How does a small helical protein hold on to a surface that is greasy in one place, acidic in another and basic in a third? Ribosomal protein S18-alanine N-acetyltransferase from Vogesella poses this problem: the site combines hydrophobic strand residues, scattered carboxylates and a loop bearing tyrosines and arginines. We begin with a minibinder of 68 residues. Every structure and outcome here comes from a computer prediction, and none from a binding experiment.

Target sequence: MAELCRIVDVLAAADIANAEAASTTHPWSSTMYAESIEGQDQVFAYHAEQQQAIGFAVLLQVLDEAHLQNVFICQPWQRLGHGRQLLQQLMQHAAKQGASRMLLEVRESNLAARQLYLSCGFRETGQRKHYYRTDSGPREHAILMEAQL

Starting binder: SREAEFRRALTEAISLYLSYRQFRLEGPSPDDESVIELERGYKAQFREAISVYGRNPSDVDQLERFLR

The predicted pose of the binder on its target:
């Protein structure tokens, strides 16, 4: 059904950033997406056949480690199970590229994402204190998570 | 072991690089002193990982791209 497509055209960066801003509370900028597309990252769209994107992800793979830098589901498609499917396909892709594990950071307060990652085989391995900016309070911890692939 | 030492060094280097990217996401100018210090830090850690690494040249080339 839905499939990962590698994005290689830097002109897509603004559209991805706009989709994220409409869908999440801490969106990446167009500049950050452009840097990922032109740099060492793999940027993916998650498409149903011949349809608009359901979600997007940014993956950095260095040797046998895959780092999931960002992932989101576009607002109209949220809470329909697409996040799990996208994550599973990213894990399969990274394994095919030779990664032995996938790592990520997630806001301590993002309980839904943490539960999703646990259900996909991630485990919590630590934290980084005061890692994420918040709107109006102290910085929020990041929970570090890792899955074997 | 040397492999375990390398894996810790690599994971830390990438983690520092990603911290640098996260800080940039929050809006500081590339000229901000904290941004410069984070950049210096992750590059130092990549140099450390390379110094422990005894694998083939193409793997080293991938790591060295972070130093540019």
């Amino acid at each position: 059904m839905a499939e990962l497509c590698r994005i290689v055209d830097v002109l897509a960066a603004a559209d991805i950033a706009n989709a994220e801003a409409a869908s999440t509370t801490h969106p990446w900028s167009s500049t950050m997406y452009a840097e990922s597309i032109e740099g060492q990252d793999q940027v993916f769209a998650y498409h149903a056949e011949q349809q608009q994107a359901i979600g997007f992800a940014v993956l950095l793979q260095v040797l046998d480690e895959a780092h999931l830098q960002n992932v989101f589901i576009c607002q109209p498609w949220q809470r329909l199970g697409h996040g799990r499917q996208l994550l599973q396909q990213l894990m399969q892709h990274a394994a095919k590229q030779g990664a032995s594990r996938m790592l990520l950071e997630v806001r301590e307060s993002n309980l839904a994402a943490r539960q999703l990652y646990l259900s996909c085989g991630f485990r919590e391995t630590g934290q980084r204190k005061h890692y994420y900016r918040t709107d109006s309070g102290p910085r929020e911890h990041a929970i570090l998570m890792e899955a074997q692939l | 072991s040397r492999e375990a030492e390398f894996r810790r060094a690599l994971t830390e280097a990438i983690s520092l690089y990603l911290s640098y990217r996260q800080f940039r996401l929050e809006g500081p100018s590339p000229d901000d002193e904290s941004v410069i210090e984070l950049e210096r830090g992750y590059k130092a850690q990549f140099r450390e990982a390379i110094s422990v690494y005894g694998r083939n040249p193409s793997d080293v080339d991938q790591l060295e791209r972070f130093l540019r």

Each design is made from the current lead and compared with it, beginning with the starting binder. Substitutions are always in the binder.

## Design 1: I14F and L25Y

Problem: On binder helix 1, I14 rests against target V62 and H67, and L25 against target W28 and M32. What happens when both become aromatic?

Solution: Predicted affinity decreases. F14 adds target L60, while Y25 leaves target W28 and hydrogen-bonds to target E35. The rings may fit less comfortably despite their new contacts, though neither can be blamed alone.

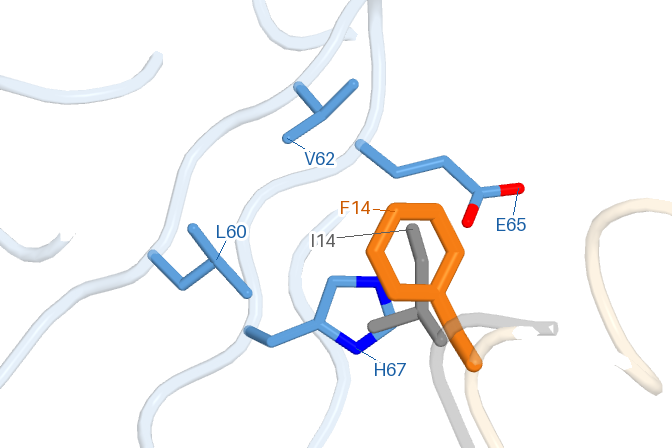
I14F, with the old side chain in gray, the new one in orange and target L60, V62, E65 and H67 in blue. In every panel, a dashed line is a polar contact in that particular model; a bond that most other predictions lack is treated as absent in the text.

## Design 2: R7K and Q62M

Problem: Binder R7 forms a salt bridge with target D64. On helix 3, binder Q62 hydrogen-bonds to the backbone of target Q61 and L63. Can lysine and methionine stand in?

Solution: Predicted binding is essentially unchanged, and the current lead stays. K7 keeps the salt bridge, and M62 lies against target V62 and L63, where packing may compensate for the lost hydrogen bonds.

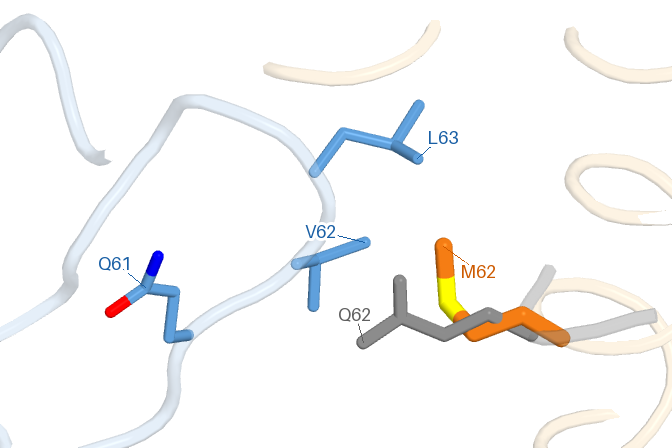
Q62M beside target Q61, V62 and L63.

## Design 3: E12Q and F66M

Problem: Binder E12 has no lasting partner on the target, whereas F66, on helix 3, covers target Q40, L60 and V62. How much do that charge and that ring matter?

Solution: The design ranks about level and is not kept. Q12 remains unengaged, and M66 reaches target Q40 and L60 but not V62. A long hydrophobic chain apparently does much of the ring's work.

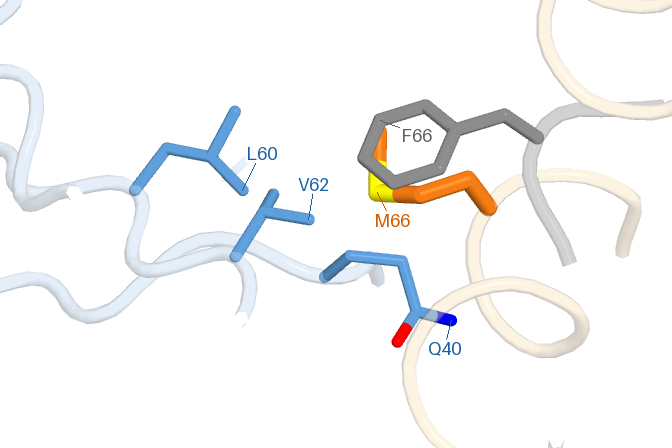
F66M with target Q40, L60 and V62.

## Design 4: F6K and Y17F

Problem: On helix 1, F6 touches target L63 and Y17 touches target L60. What follows if the first becomes charged and the second loses its hydroxyl?

Solution: Predicted affinity holds steady, leaving the current lead in place. K6 disengages, while F17 still meets target L60. Binder Q62 now packs against target L63, perhaps offsetting the loss.

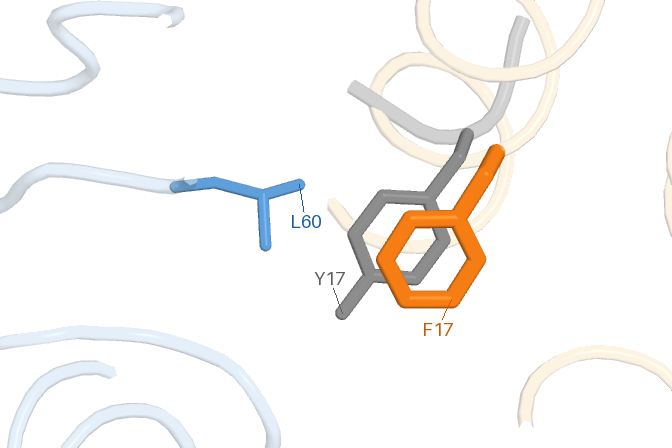
Y17F next to target L60.

## Design 5: I14V and Q62N

Problem: Binder I14 sits on target V62 and H67, and binder Q62 bonds to the target backbone. What does removing a carbon from each do?

Solution: The ranking hardly moves, so neither substitution is retained. V14 keeps the same partners. N62 loses its hydrogen bonds, but binder R65 gains bonds to target Q40 and Q61, which may make up the difference.

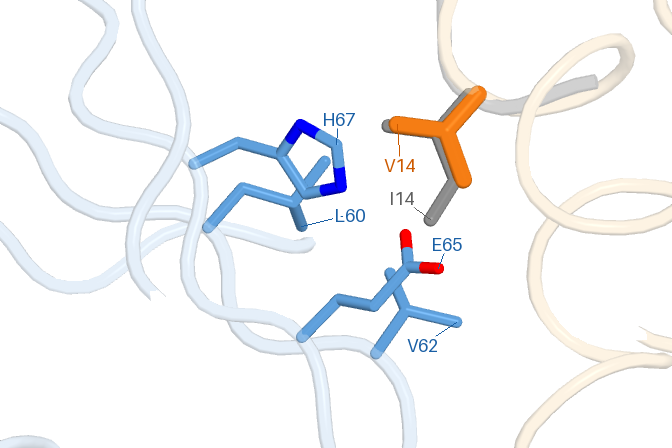
I14V among target L60, V62, E65 and H67.

## Design 6: Q62Y and F66T

Problem: Binder Q62 and F66 together span target Q40 and the stretch from L60 to L63. Suppose helix 3 carries its aromatic ring at 62 instead of 66. What do you expect?

Solution: This pair is expected to hurt. Y62 only grazes target L63, T66 scarcely reaches target Q40, and binder D59 loses its contact. Helix 3 seems to surrender both hydrogen bonding and hydrophobic cover.

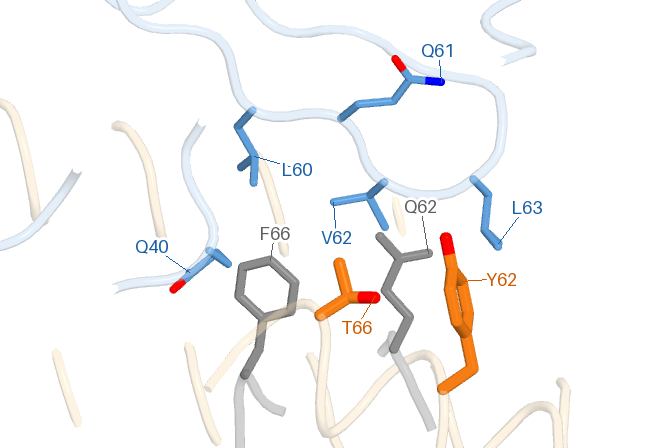
Q62Y and F66T facing target Q40 and L60 through L63.

## Design 7: I14F and D59I

Problem: Binder I14 contacts target V62 and H67, and D59, on helix 3, leans on target L63. How does phenylalanine at 14 fare alongside a hydrophobic residue at 59?

Solution: The design ranks worse. F14 again adds target L60 and I59 keeps target L63, but binder Q62 loses its bond to that leucine's backbone. Both designs containing F14 fall behind, suggesting crowding without isolating it.

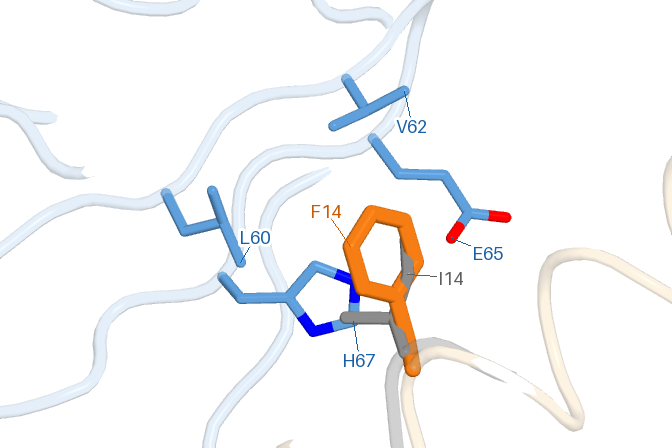
I14F against target L60, V62, E65 and H67.

## Design 8: E26L and L63G

Problem: Binder E26, late in helix 1, hydrogen-bonds with target R133 and pairs with target R139. The binder's own L63 just brushes target V62. What do leucine and glycine bring?

Solution: Predicted binding is reduced. L26 settles against target Y132 and abandons both arginines. Losing an acid beside this basic loop is a plausible cause, although glycine may also loosen helix 3.

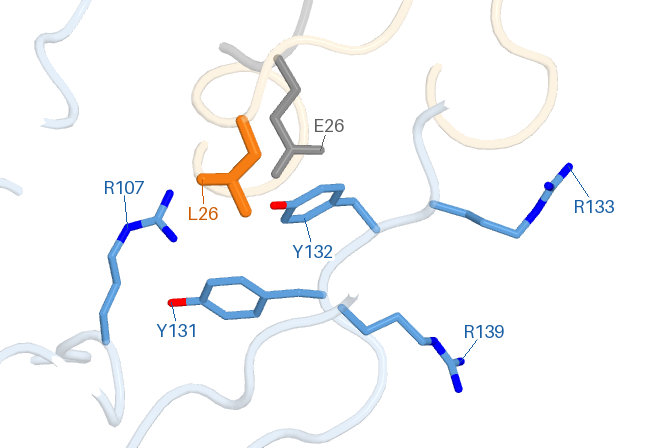
E26L near target Y131, Y132, R133 and R139.

## Design 9: Q22H and E26D

Problem: Binder Q22 lies against target Y131 and Y132, a helical turn from where E26 engages target R133 and R139. How does this loop receive a histidine and a shorter acid?

Solution: Predicted affinity increases, and this becomes the current lead. H22 keeps both tyrosine contacts and adds a hydrogen bond to the backbone of target Y131. D26 forms a salt bridge with target R133, and its backbone bonds to both arginines. The pair probably fits the loop more closely, but the credit cannot be divided.

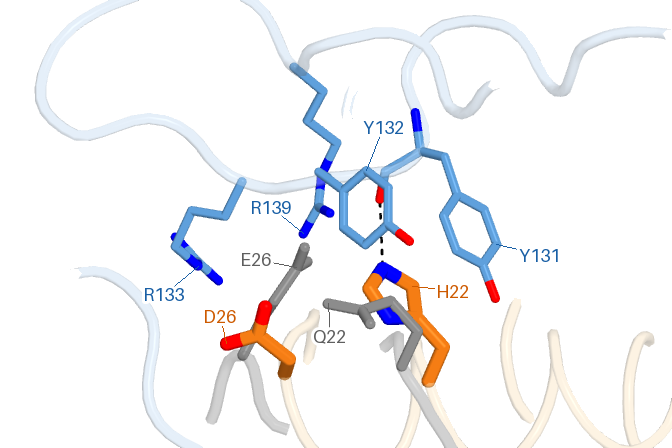
Q22H and E26D with target Y131, Y132, R133 and R139.

## Design 10: R24M and D26E

Problem: Binder R24 pairs with target E35, and binder D26 with target R133. What if the arginine becomes neutral and the acid grows longer again?

Solution: Predicted affinity is about the same, and the current lead stands. M24 finds no stable partner, E26 keeps the bridge to target R133, and binder H22 loses its hydrogen bond. The contacts do not explain why these losses cost so little.

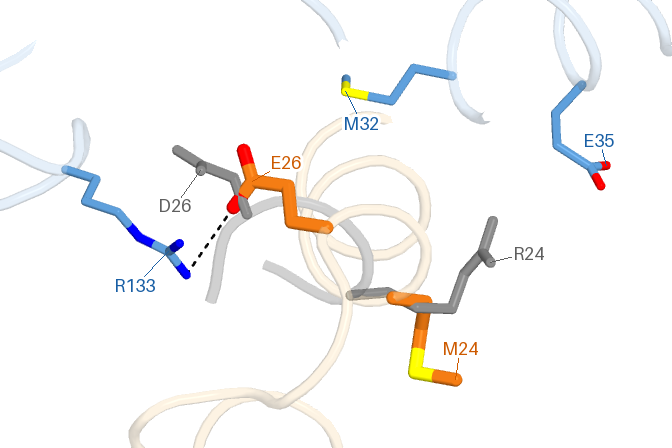
R24M and D26E with target M32, E35 and R133.

## Design 11: S15D and Y53R

Problem: Binder S15 hydrogen-bonds to target R128, while Y53, on helix 2, has no regular target contact. Does charging them make a difference?

Solution: Predicted binding shows no clear change, so the design is set aside. D15 forms a salt bridge with target R128, and R53 stays unengaged. The cost of taking water off the charges may cancel the benefit of pairing them.

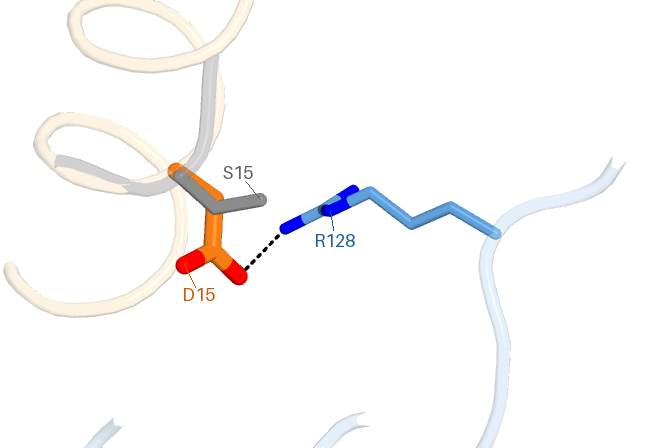
S15D beside target R128.

## Design 12: R24I and R65P

Problem: Binder R24 bridges to target E35, and R65, near the end of helix 3, touches target Q40. What comes of replacing both arginines?

Solution: Predicted affinity is lower. I24 loses touch with the target, though P65 still meets target Q40. Since design 10 tolerates losing the same salt bridge, suspicion falls on helix geometry, which proline disrupts and branched isoleucine suits less well than arginine.

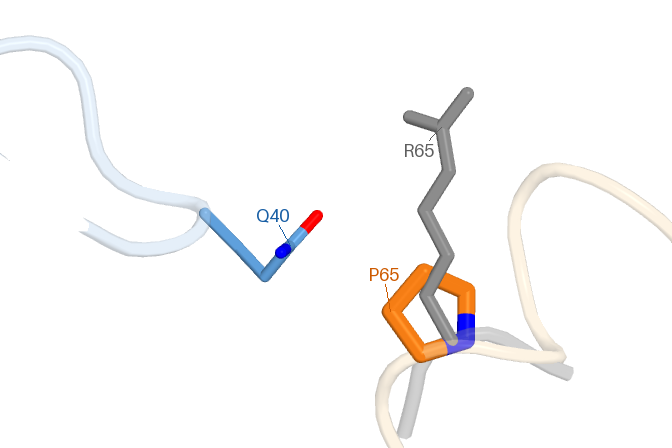
R65P next to target Q40.

## Design 13: L25A and D59I

Problem: In the current lead, L25 contacts target M32 and E35, and D59 contacts target L63. What if we trim one and make the other hydrophobic?

Solution: Together they rank worse. A25 still touches target M32 and also W28, but I59 comes away, and binder Q62 loses its bond to the backbone of target L63. That bond also disappears in design 7, hinting that D59I unsettles helix 3.

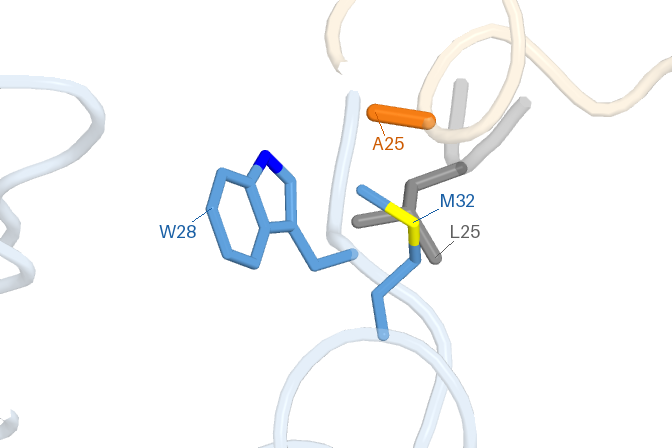
L25A by target W28 and M32, with the old binder laid onto the new pose.

## Design 14: T11N and D26A

Problem: Binder T11 hydrogen-bonds to target E65 and R101, while D26 engages target R133 and R139. How do an amide and a methyl group compare?

Solution: The substitutions reduce predicted binding. N11 only skims its former partners, and A26 touches target R133 without a salt bridge. Polar interactions disappear at both positions, so either loss could be responsible.

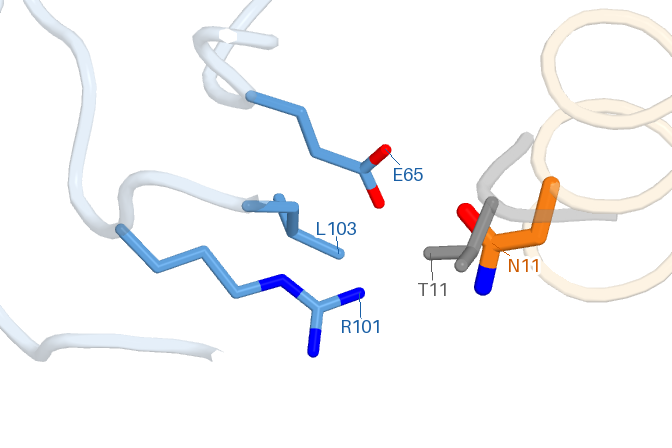
T11N with target E65, R101 and L103.

## Design 15: I14K and R21E

Problem: Binder I14 nestles against target V62, E65 and H67. Binder R21 hydrogen-bonds to target S36 and Q69 and pairs with target D41. What happens with a positive charge at 14 and a negative one at 21?

Solution: Predicted affinity is far lower. The binder can no longer be placed reliably, so new contacts cannot be read. Plausibly E21 repels target D41 while K14 brings charge into a hydrophobic contact.

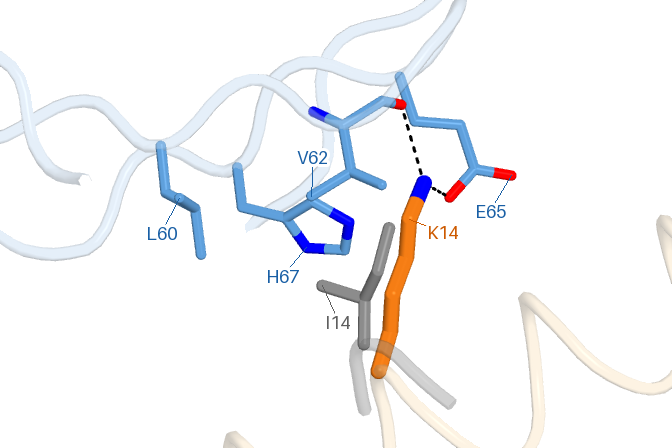
I14K with target L60, V62, E65 and H67.

## Design 16: Y20R and R24M

Problem: Binder Y20 has no persistent target contact, and R24 pairs with target E35. What if the arginine sits one turn earlier, with methionine in its old place?

Solution: Predicted binding is improved, making this the current lead. R20 takes over the salt bridge, and M24 lies on target M32 and E35. Binder Y17 gains a hydrogen bond to target D41 and binder R21 packs against target W28 and M32, although binder T11 loses its bonds. R24M brings no gain in design 10, so the benefit probably depends on R20.

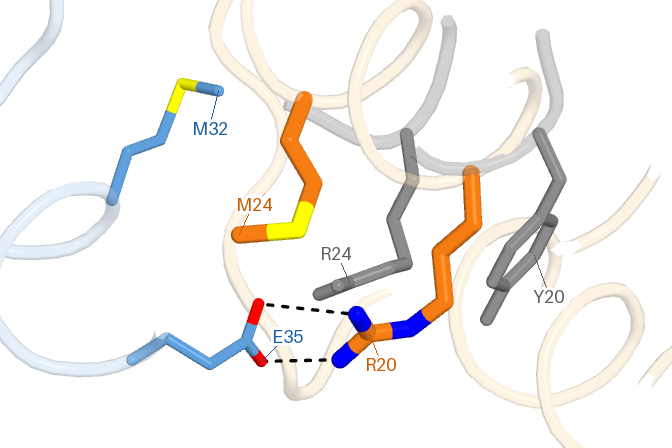
Y20R and R24M facing target M32 and E35.

## Design 17: D26E and E37A

Problem: Binder D26 now pairs with target R139 and bonds through its backbone to target R133. E37, on helix 2, has no settled target partner. Does lengthening one acid and removing the other matter?

Solution: The design ranks alongside the current lead, which stays. E26 loses the hydrogen bond but keeps the salt bridge, and A37 remains unengaged. Charge at 26 appears more important than length.

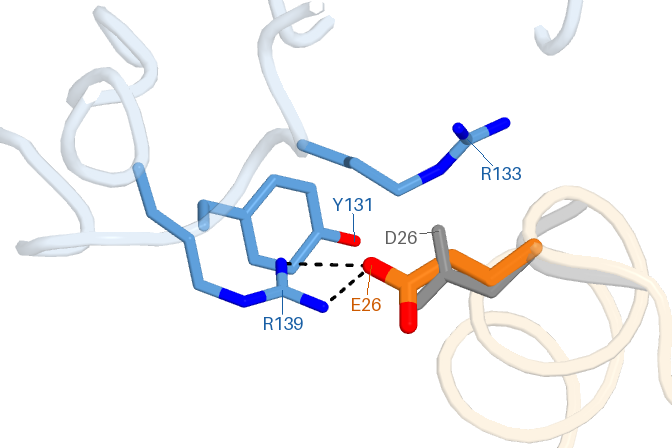
D26E near target Y131, R133 and R139.

## Design 18: L25A and D26E

Problem: Binder L25 rests on target W28 and M32, next to D26 with its arginine partners. What does alanine do when accompanied by the longer acid?

Solution: Predicted affinity barely changes, and neither substitution is carried forward. A25 retains only target M32, while E26 engages target R133 and R139. Either the leucine is dispensable here or the glutamate compensates.

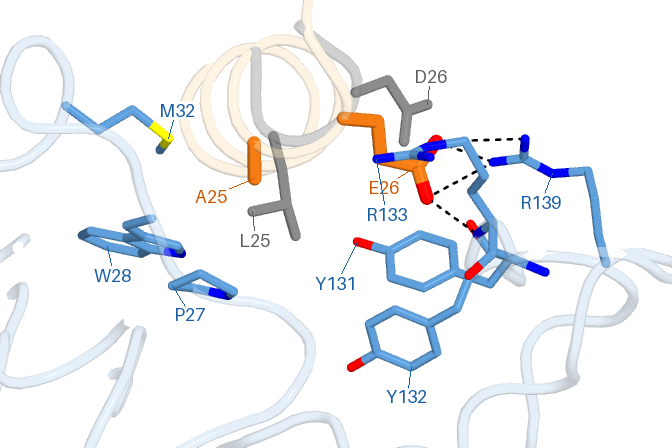
L25A and D26E with target W28, M32, R133 and R139.

## Design 19: S19H and R65G

Problem: Binder S19 makes no consistent target contact, while R65 hydrogen-bonds to target Q40. What results from adding a ring on helix 1 and removing a side chain on helix 3?

Solution: Predicted affinity decreases. H19 reaches target Y131, G65 lets go, and the binder shifts. Its T11 regains hydrogen bonds, but its Y17, R20 and H22 lose polar contacts. The new ring or a more flexible helix 3 could drive the shift.

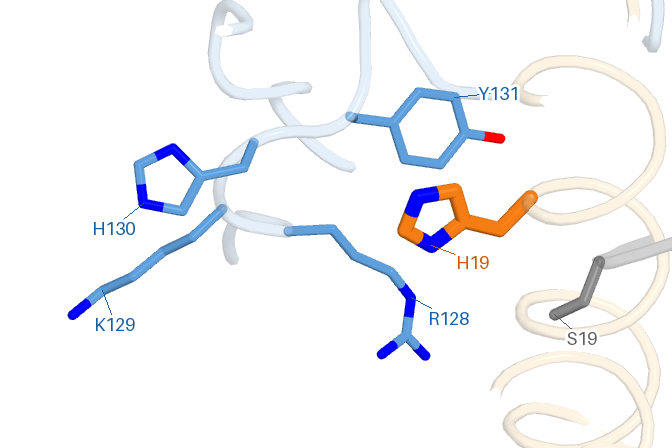
S19H beside target R128, K129, H130 and Y131.

## What the predictions favor

The best overall is design 16, which carries Y20R, Q22H, R24M and E26D. It ranks far better than the start, and its interface is predicted with confidence.

Final binder: SREAEFRRALTEAISLYLSRRHFMLDGPSPDDESVIELERGYKAQFREAISVYGRNPSDVDQLERFLR

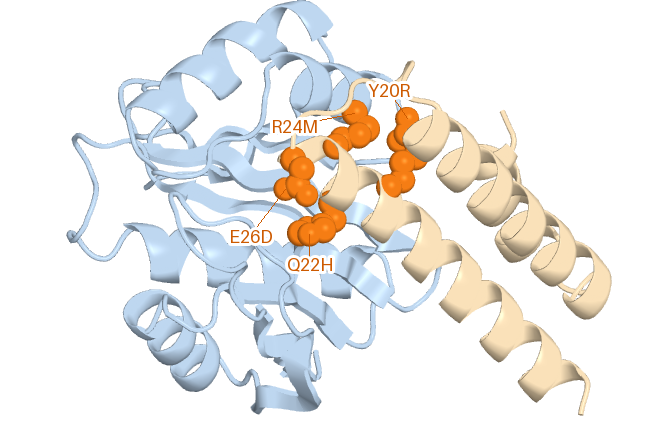
The final complex, with the target in pale blue, the binder in pale orange and side chains that differ from the start as orange spheres.

Helix 1 carries most of the modelled interface. At its center, the predictions favor a compact hydrophobic residue at binder position 14, isoleucine or valine, against target V62 and H67, and arginine at 21 to engage target E35, S36, D41 and Q69. Arginine at 20 with methionine at 24 supplies charge and packing around target M32 and E35. Toward the basic loop, they favor histidine at 22 against target Y131 and Y132, and an acid of either length at 26 near target R133 and R139.

Helix 3 covers target Q40 and L60 through L63. Here the predictions favor keeping binder D59 and R65, and accept phenylalanine or methionine at 66 and glutamine, asparagine or methionine at 62.

The warnings all come from paired substitutions, so they remain inferences. Above all, avoid combining a positive charge at 14 with an acid at 21. The predictions also disfavor phenylalanine at 14, an uncharged residue at 26, tyrosine at 62 with threonine at 66, and glycine or proline in helix 3.